Q: Which surface of the target does this nanobody cover? The target is a pyridoxamine 5'-phosphate oxidase family protein from Nocardioides panacihumi: MNELWFRGQLREIGRAECLELLESTSVGRIAFCSIRGPVVLPVNHAMIGGEIVVRVTPAGQTSRYLRDSGPGADLTFEVDAFDESTKSGWSVLVNGSARAGEPESMLGATDRPVPWPAGSYWEYVRIRPNRVTGRRLVTA

The starting binder is: QVQLQESGGGLVQAGGSLRLSCAVSGISVSSSNMYWYRQAPGKQRELVAIIVPGGNTDYADSAKGRFTISRDNTKNTVYLQMDNLKPEDTAVYYCNALHGEEYYWGQGTQVTVSS

Here is the predicted structure of the unmutated complex.
């Protein structure tokens, strides 16, 4: 028990590797401070043009936060992957600034909305990764 | 300069109707996502209705069957027809647009539904 725990190592991941890990995943979490306290929400994402692009609904808390805060709103984005059987994995945390937007490839795609409320129209949010930190847990 | 200006609010008895207008300048309503939001006293702003560039619409559950969003592209104006109004519909109603990478707000118009 104690020997396996002591063999685990937490090491920092450089920015370039963090961005590669962000690109290798499609689900992450957006976090921000609302007037009712902290909010954390799972979202689908992709890396496009060096920014994190996420899909949100117009009725959702993320959309409300961005509409209330204006351009450049602060938020946090997080992705991770952990293997419980090996007690290993990694996490990446992004402190970023967000703005409304659609990727150029999504222009004109408004005639294929997801039905509301279960399939609401999607909006895209672009997050500039101002500060990126990562950790990797490895077992010997 | 992008401007959204709401009008048509007022006092109405329960069961009545109102039509809100949002006159838009600086962007085209036909190429923007257009929204109506409302905020009742002491509550968070909530989405009421959406119309997208292709003309498809959707509604919050509280508005379905009673409210209709529409637009007139030649007047660059968005409407919210509100029928069978209830006291719980009392709120400030806001027009909102997503165009390009920016959100734009109107100043709001008050709707008061008396019982």
């Amino acid at each position: 028990m104690n020997e396996l725990w002591f063999r685990g190592q937490l090491r920092e991941i450089g920015r370039a590797e963090c961005l590669e890990l962000l690109e290798s995943t499609s689900v992450g979490r957006i976090a921000f401070c609302s007037i009712r306290g902290p909010v954390v929400l799972p979202v689908n994402h992709a890396m496009i043009g060096g920014e994190i692009v996420v899909r949100v609904t117009p009725a959702g808390q993320t959309s409300r936060y961005l509409r209330d805060s204006g351009p450049g709103a602060d938020l946090t984005f997080e992705v991770d992957a952990f293997d419980e059987s090996t007690k290993s994995g990694w996490s990446v945390l992004v402190n970023g600034s967000a703005r409304a937007g659609e990727p150029e490839s999504m222009l004109g795609a408004t005639d294929r909305p997801v039905p509301w409320p279960a399939g609401s129209y999607w909006e895209y949010v672009r997050i500039r990764p101002n500060r990126v930190t990562g950790r990797r847990l490895v077992t010997a | 300069q992008v401007q959204l200006q709401e009008s048509g609010g007022g006092l109405v008895q329960a069961g009545g109707s109102l039509r809100l207008s949002c006159a838009v300048s600086g962007i085209s309503v036909s190429s923007s996502n257009m929204y109506w939001y409302r905020q009742a006293p002491g509550k968070q702003r909530e989405l009421v209705a959406i119309i997208v560039p292709g003309g498809n619409t959707d509604y919050a559950d509280s508005a379905k069957g009673r409210f209709t969003i529409s637009r007139d592209n030649t007047k660059n104006t968005v409407y919210l027809q509100m029928d069978n109004l209830k006291p719980e519909d009392t709120a400030v109603y806001y027009c909102n647009a997503l165009h390009g990478e920016e959100y734009y707000w109107g100043q709001g118009t008050q709707v008061t539904v008396s019982s």

A: It covers a patch of the target spanning loop residue Pro58, helix residue Arg67 and strand residues Arg99, Ala100 and Glu123. Numbering is sequential along each chain, not an antibody scheme. All structures and outcomes here are computed predictions for the interface, not measurements.

Q: Call the best binder so far the reference. Do glutamate 101 to glycine and tyrosine 103 to glutamine give better affinity than this starting reference?

A: No, predicted affinity is far poorer, with no reliable pose. The substitutions remove salt bridges to target Arg99 and Arg126 and a ring resting on target Leu66, Arg67 and Ala100. Either loss could matter.

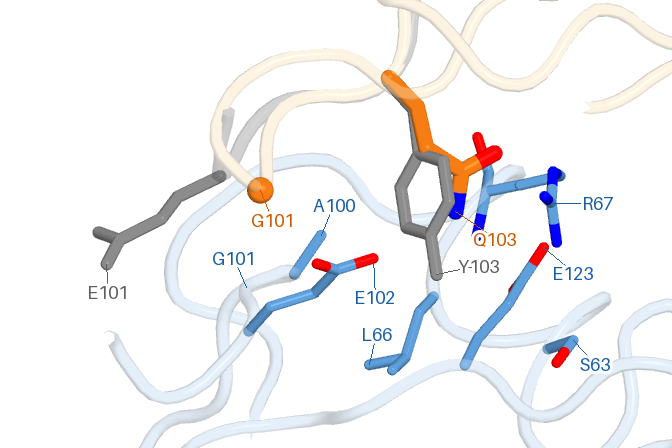
Substitutions to Gly101 and Gln103 near target Arg67 and Ala100, with old side chains gray, new ones orange and target residues blue. In every panel, a dashed line is a polar contact in that particular model; a bond that most other predictions lack is treated as absent in the text.

Q: Do isoleucine 50 to phenylalanine, valine 52 to serine, aspartate 58 to valine and glutamate 101 to histidine strengthen binding?

A: Yes, predicted binding strengthens, and this becomes the reference. In CDR2, Phe50 lies against target Pro58 and Trp122, plausibly suiting those rings better than the glancing isoleucine. Val58 trades target Trp116 for Pro58 and Ser120, while Ser52 makes no lasting contact. In CDR3, His101 replaces salt bridges with hydrogen bonds to target Arg99, Glu102 and the Ala100 backbone. Binder Asn33, Pro53 and Leu98 also reach target Pro103. No substitution earns the credit alone.

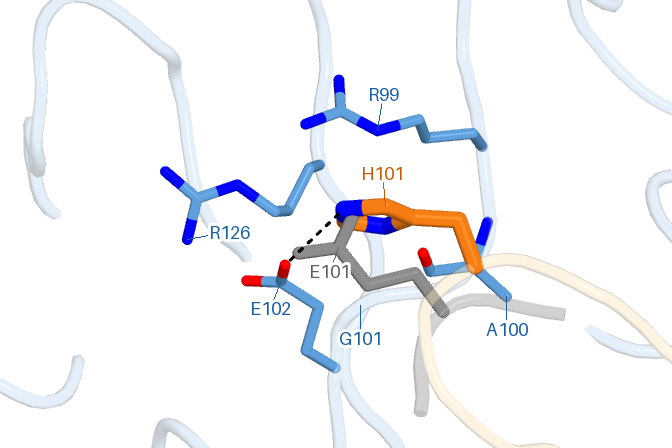
The His101 substitution near target Arg99 and Glu102.

Q: Would tyrosine 35 to asparagine and asparagine 96 to aspartate leave binding unaffected?

A: No, predicted binding drops sharply, and placement becomes uncertain. Both original residues hydrogen-bond to target Arg67, and Tyr35 also to target Glu123. Aspartate might seem to suit arginine, but this pairing fails.

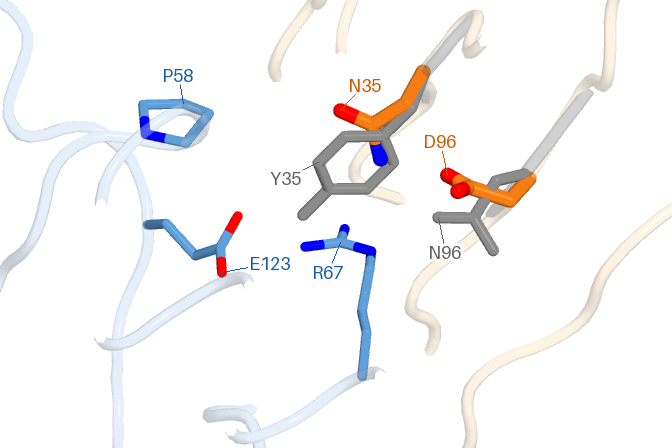
Substitutions to Asn35 and Asp96 near target Arg67 and Glu123.

Q: What is the effect of serine 31 to arginine and histidine 101 to lysine?

A: Neutral, as predicted, so the reference stays. Arg31 contacts target Glu104. Lys101 forms a salt bridge with target Glu102 but loses histidine's hydrogen bonds and approaches positive target Arg99, so gains and costs may cancel.

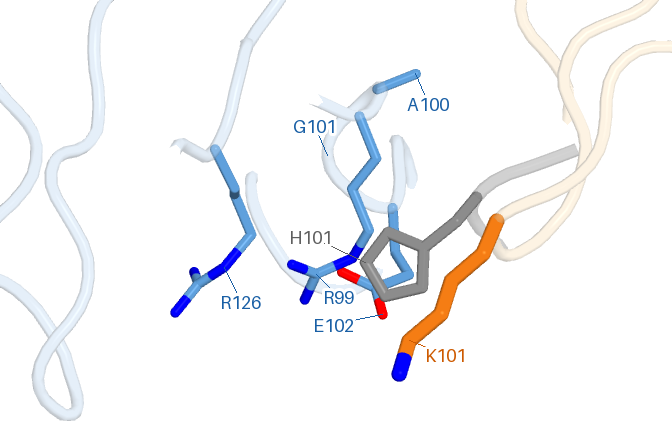
The Lys101 substitution near target Arg99 and Glu102.

Q: Is binding enhanced by serine 32 to alanine, asparagine 33 to phenylalanine, asparagine 56 to serine and tyrosine 103 to serine?

A: No, predicted binding is greatly diminished, and the binder docks differently. Former contacts with target Pro103, Trp122 and Arg67 give way to Phe33 against target Glu20, Leu21 and Ser24, and Ser103 hydrogen-bonded to target Arg136.

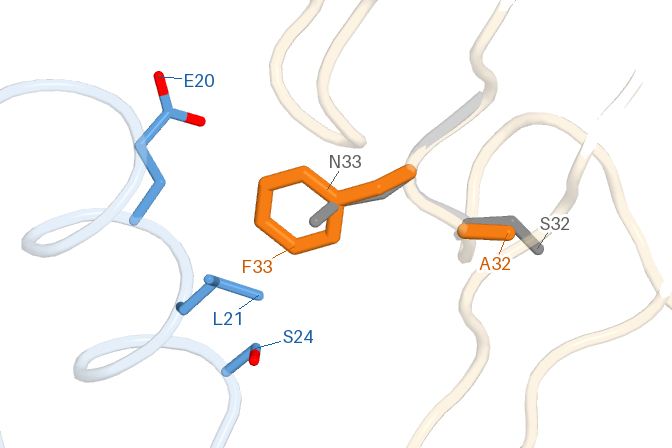
Substitutions to Phe33 and Ala32, with target Glu20, Leu21 and Ser24.

Q: Do leucine 98 to phenylalanine and tyrosine 103 to tryptophan improve affinity?

A: No, modelled affinity is much poorer, with no dependable pose. Leu98 sits against target Ala100 and Pro103, and Tyr103 against target Arg67 and Ala100. Larger rings may not fit there.

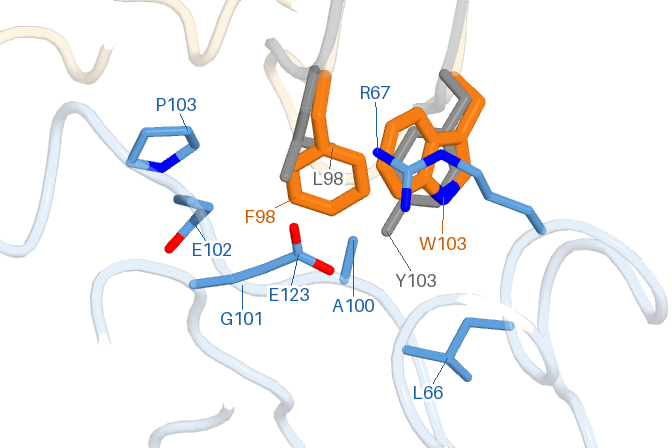
Substitutions to Trp103 and Phe98 near target Arg67, Ala100 and Pro103.

Q: Do valine 58 to isoleucine and tyrosine 103 to glutamine strengthen binding?

A: No, predicted binding is far weaker, and no clear pose emerges. Isoleucine only slightly enlarges a side chain touching target Pro58 and Ser120, so losing the ring on target Arg67 seems the likelier cause.

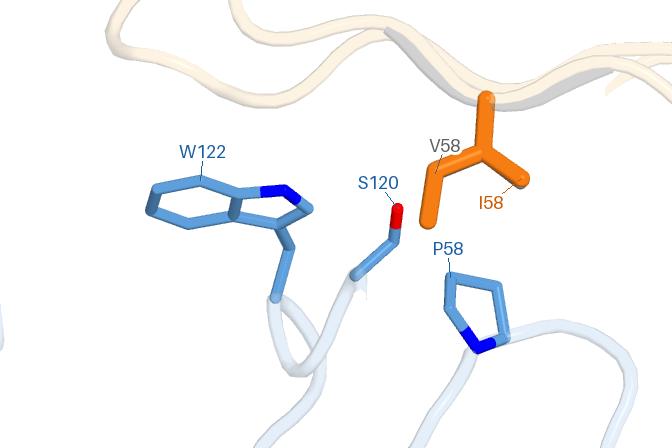
The Ile58 substitution near target Pro58 and Ser120.

Q: Would serine 32 to alanine, asparagine 96 to valine, leucine 98 to isoleucine and tyrosine 103 to phenylalanine leave binding unaffected?

A: No, computed binding falls steeply, without a settled pose. Phe103 keeps a ring, but Val96 cannot hydrogen-bond to target Arg67, and Ile98 branches differently beside target Ala100. Their effects cannot be separated.

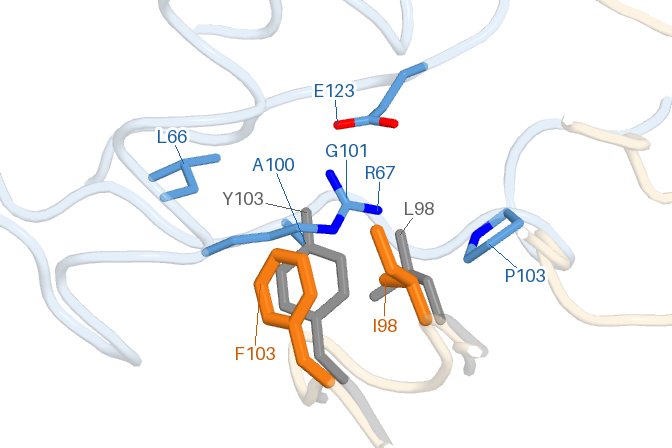
Substitutions to Phe103 and Ile98 near target Arg67 and Ala100.

Q: What is the effect of tyrosine 35 to glutamate, asparagine 56 to tyrosine, leucine 98 to tyrosine and histidine 101 to asparagine?

A: Strongly negative in the prediction, with no trustworthy pose. Glu35 could bring negative charge near target Glu123, while contacts with target Trp122, Pro103 and Arg99 are all at stake.

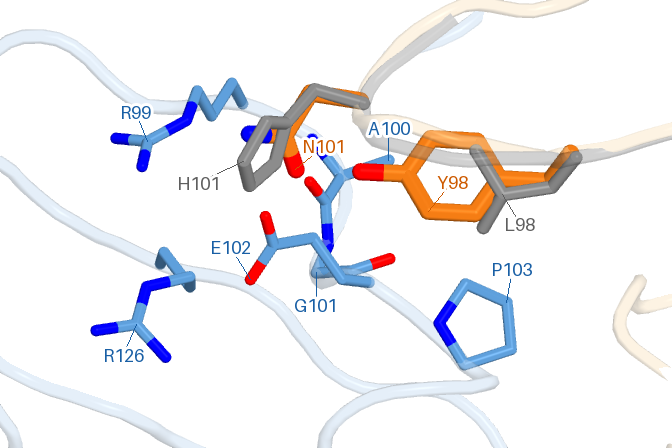
Substitutions to Asn101 and Tyr98 near target Arg99 and Pro103.

Q: Is binding enhanced by tyrosine 35 to lysine, glycine 54 to glutamate, asparagine 56 to isoleucine and valine 58 to leucine?

A: No, it is predicted to be much diminished, and the pose is unresolved. Target Arg67 might repel Lys35, or the bulkier CDR2 might crowd target Trp122 and Pro58.

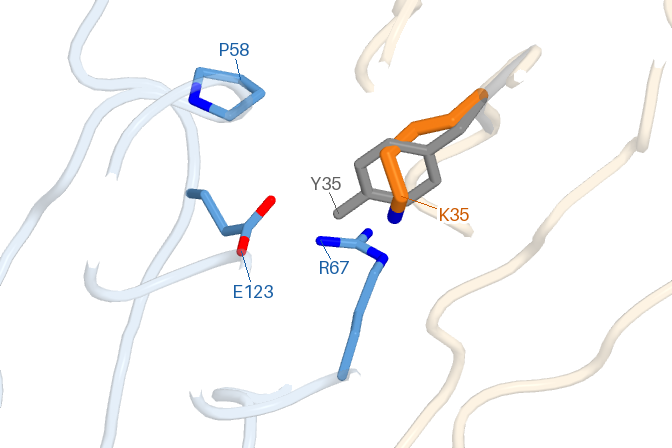
The Lys35 substitution near target Arg67 and Glu123.

Q: Do serine 31 to glycine, proline 53 to leucine, asparagine 56 to aspartate and glycine 100 to arginine give better affinity?

A: No, predicted affinity is poorer. Leu53 extends beyond target Pro103 to Glu104 and Leu107, and Asp56 still meets target Trp122. However, Arg100 only brushes that Pro103 loop, losing glycine's backbone hydrogen bond to target Glu104, and binder Val58 leaves target Pro58.

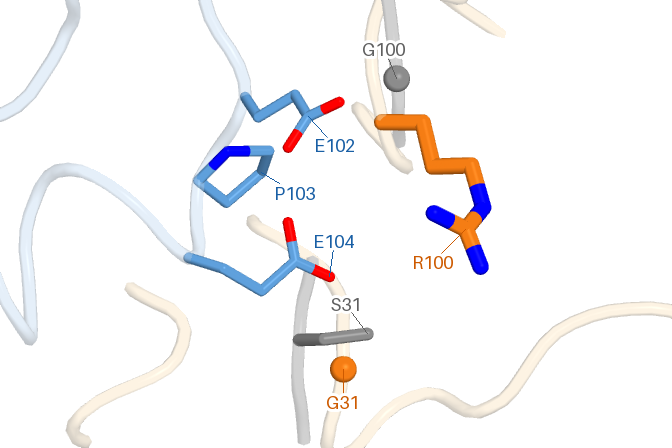
Substitutions to Arg100 and Gly31 near target Pro103 and Glu104.

Q: Do histidine 101 to glutamine and tyrosine 103 to aspartate strengthen binding?

A: No, expected binding weakens greatly, with no convincing placement. Glutamine could still offer target Arg99 a hydrogen bond, but aspartate probably cannot cover target Arg67 and Ala100 as tyrosine does.

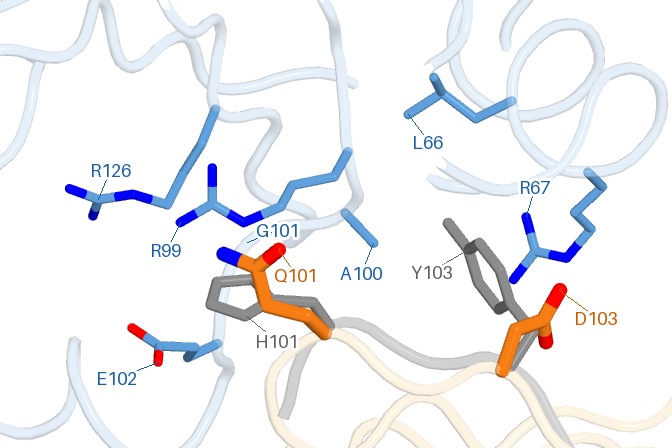
Substitutions to Gln101 and Asp103 near target Arg67 and Arg99.

Q: Would phenylalanine 50 to isoleucine, asparagine 56 to glycine, glycine 100 to serine and histidine 101 to glutamate leave binding unaffected?

A: No, predicted binding drops and the pose shifts. Glu101 regains salt bridges to target Arg99 and Arg126, but positions 50 and 56 leave target Trp122, and binder Asn33 and Pro53 leave target Pro103. The charge pairs apparently cannot repay that packing.

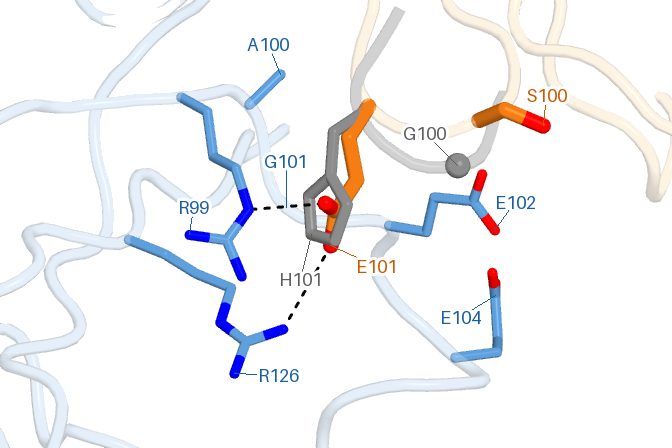
Substitutions to Glu101 and Ser100 near target Arg99 and Arg126.

Q: What is the effect of tyrosine 35 to serine and asparagine 56 to proline?

A: Positive in the prediction, making this the reference. In CDR1, Ser35 only grazes target Arg67, giving up tyrosine's hydrogen bonds, while Pro56 keeps the contact with target Trp122. Binder Asn33 now hydrogen-bonds to target Glu123, which Phe50 also touches. Serine may make room and proline may stiffen CDR2, but neither is tested alone.

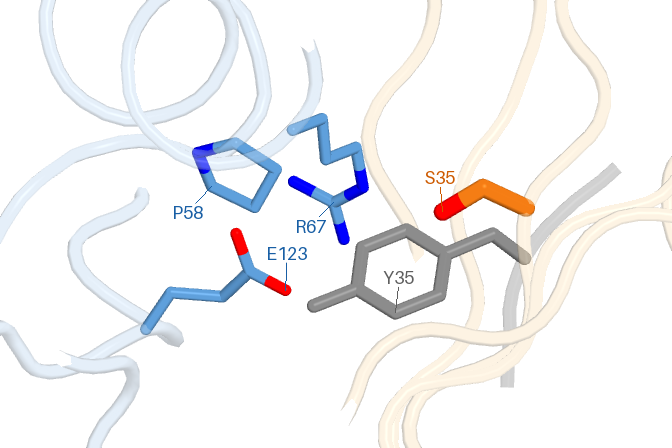
The Ser35 substitution near target Arg67 and Glu123.

Q: Is binding enhanced by serine 35 to glutamate, asparagine 96 to histidine, leucine 98 to tyrosine and tyrosine 103 to phenylalanine?

A: No, modelled binding is sharply diminished, leaving no credible pose. Three substitutions surround target Arg67, including at its hydrogen-bond partner Asn96, and Tyr98 may crowd target Ala100.

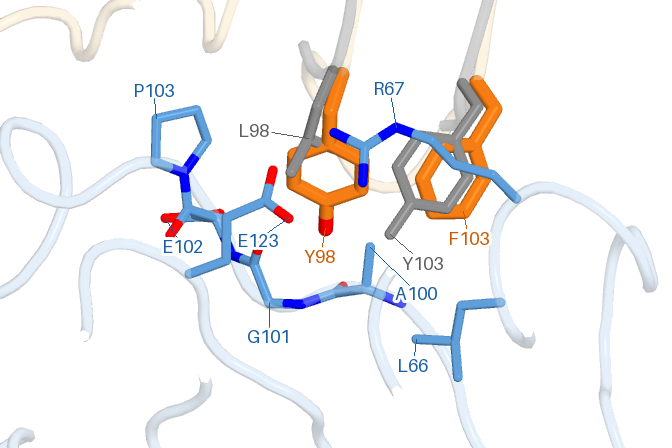
Substitutions to Tyr98 and Phe103 near target Arg67 and Ala100.

Q: Do valine 58 to aspartate and histidine 101 to glutamate give better affinity?

A: No, predicted affinity is far poorer. Asp58 swaps packing on target Pro58 for a hydrogen bond to target Ser120. Glu101 pairs with target Arg99 but nears target Glu102, probably unfavorably. Binder Asn33 and Pro53 again leave target Pro103.

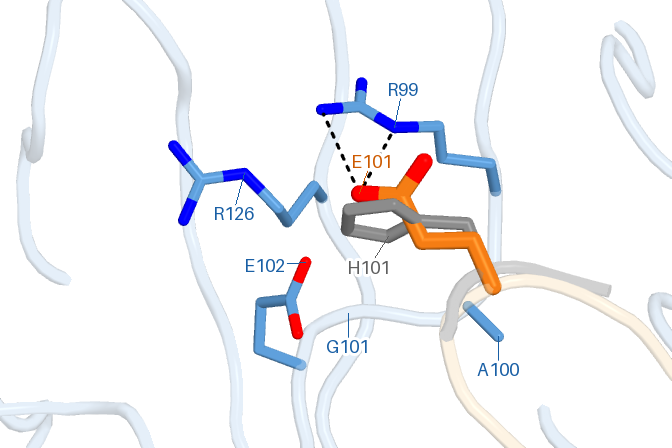
The Glu101 substitution near target Arg99 and Glu102.

Q: Do phenylalanine 50 to leucine, valine 58 to leucine, asparagine 96 to alanine and leucine 98 to tyrosine strengthen binding?

A: No, computed binding is much weaker, and the pose is undetermined. The ring against target Pro58 and Trp122 goes, as does Asn96's hydrogen bond to target Arg67, among other possible causes.

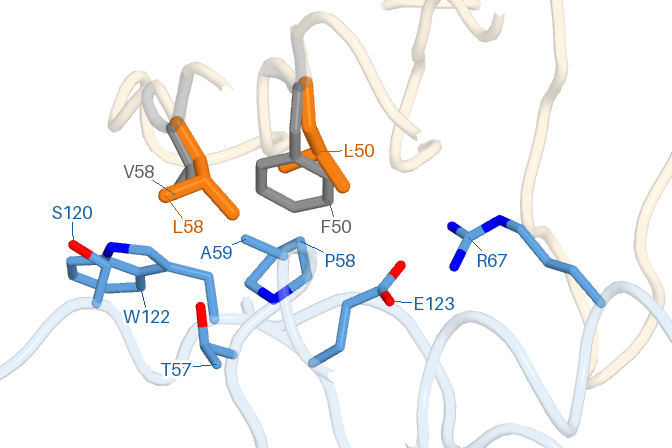
Substitutions to Leu58 and Leu50 near target Pro58 and Trp122.

Q: Would serine 35 to tyrosine, phenylalanine 50 to leucine, glycine 100 to serine and tyrosine 103 to histidine leave binding unaffected?

A: No, predicted binding falls heavily, with no firm placement. Tyr35 is tolerated in earlier designs, so suspicion falls more on replacing the rings against target Trp122 and Arg67.

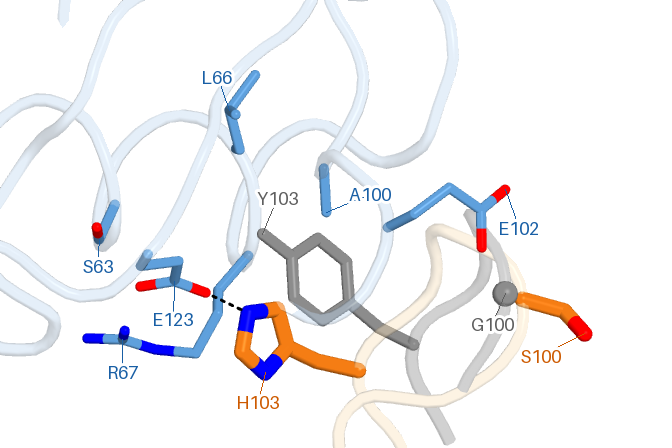
Substitutions to His103 and Ser100 near target Arg67 and Ala100.

Q: Which design is best overall?

A: The one carrying Ser35, Phe50, Ser52, Pro56, Val58 and His101. It is predicted to bind far better than the start, with moderate confidence in its interface: QVQLQESGGGLVQAGGSLRLSCAVSGISVSSSNMSWYRQAPGKQRELVAFISPGGPTVYADSAKGRFTISRDNTKNTVYLQMDNLKPEDTAVYYCNALHGHEYYWGQGTQVTVSS

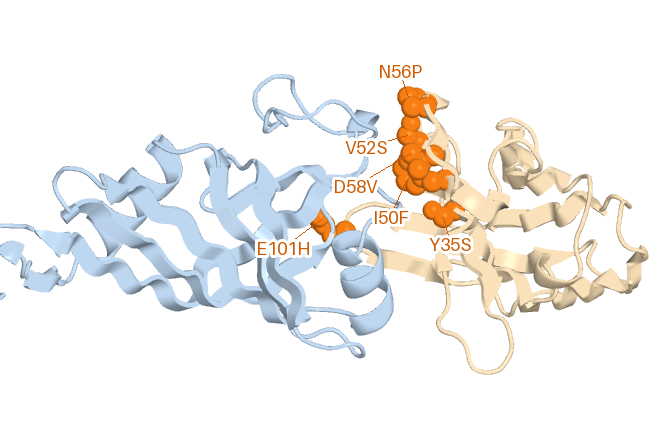
The final complex, target pale blue and binder pale orange, with side chains that differ from the start as orange spheres.

Q: What does this target want from a binder?

A: The predictions favor enclosing target Arg67 with binder Tyr103, hydrogen-bonding Asn96 and framework Tyr37 and Trp105. They favor a nonpolar face against target Pro58 and Trp122, built from aromatic Phe50, compact Pro56 and Val58, and framework Leu47. Binder Asn33, Pro53 and Leu98 cover target Pro103, and a small serine at 35 accompanies Asn33's hydrogen bond to target Glu123. Between target Arg99 and Glu102, position 101 suits hydrogen-bonding histidine, with lysine apparently tolerated.

The predictions argue against charge at binder position 35, restoring acids at 58 and 101, and replacing Asn96, Leu98 or Tyr103. Every design altering those three fares far worse, though always with several substitutions at once, so each residue's importance remains an inference.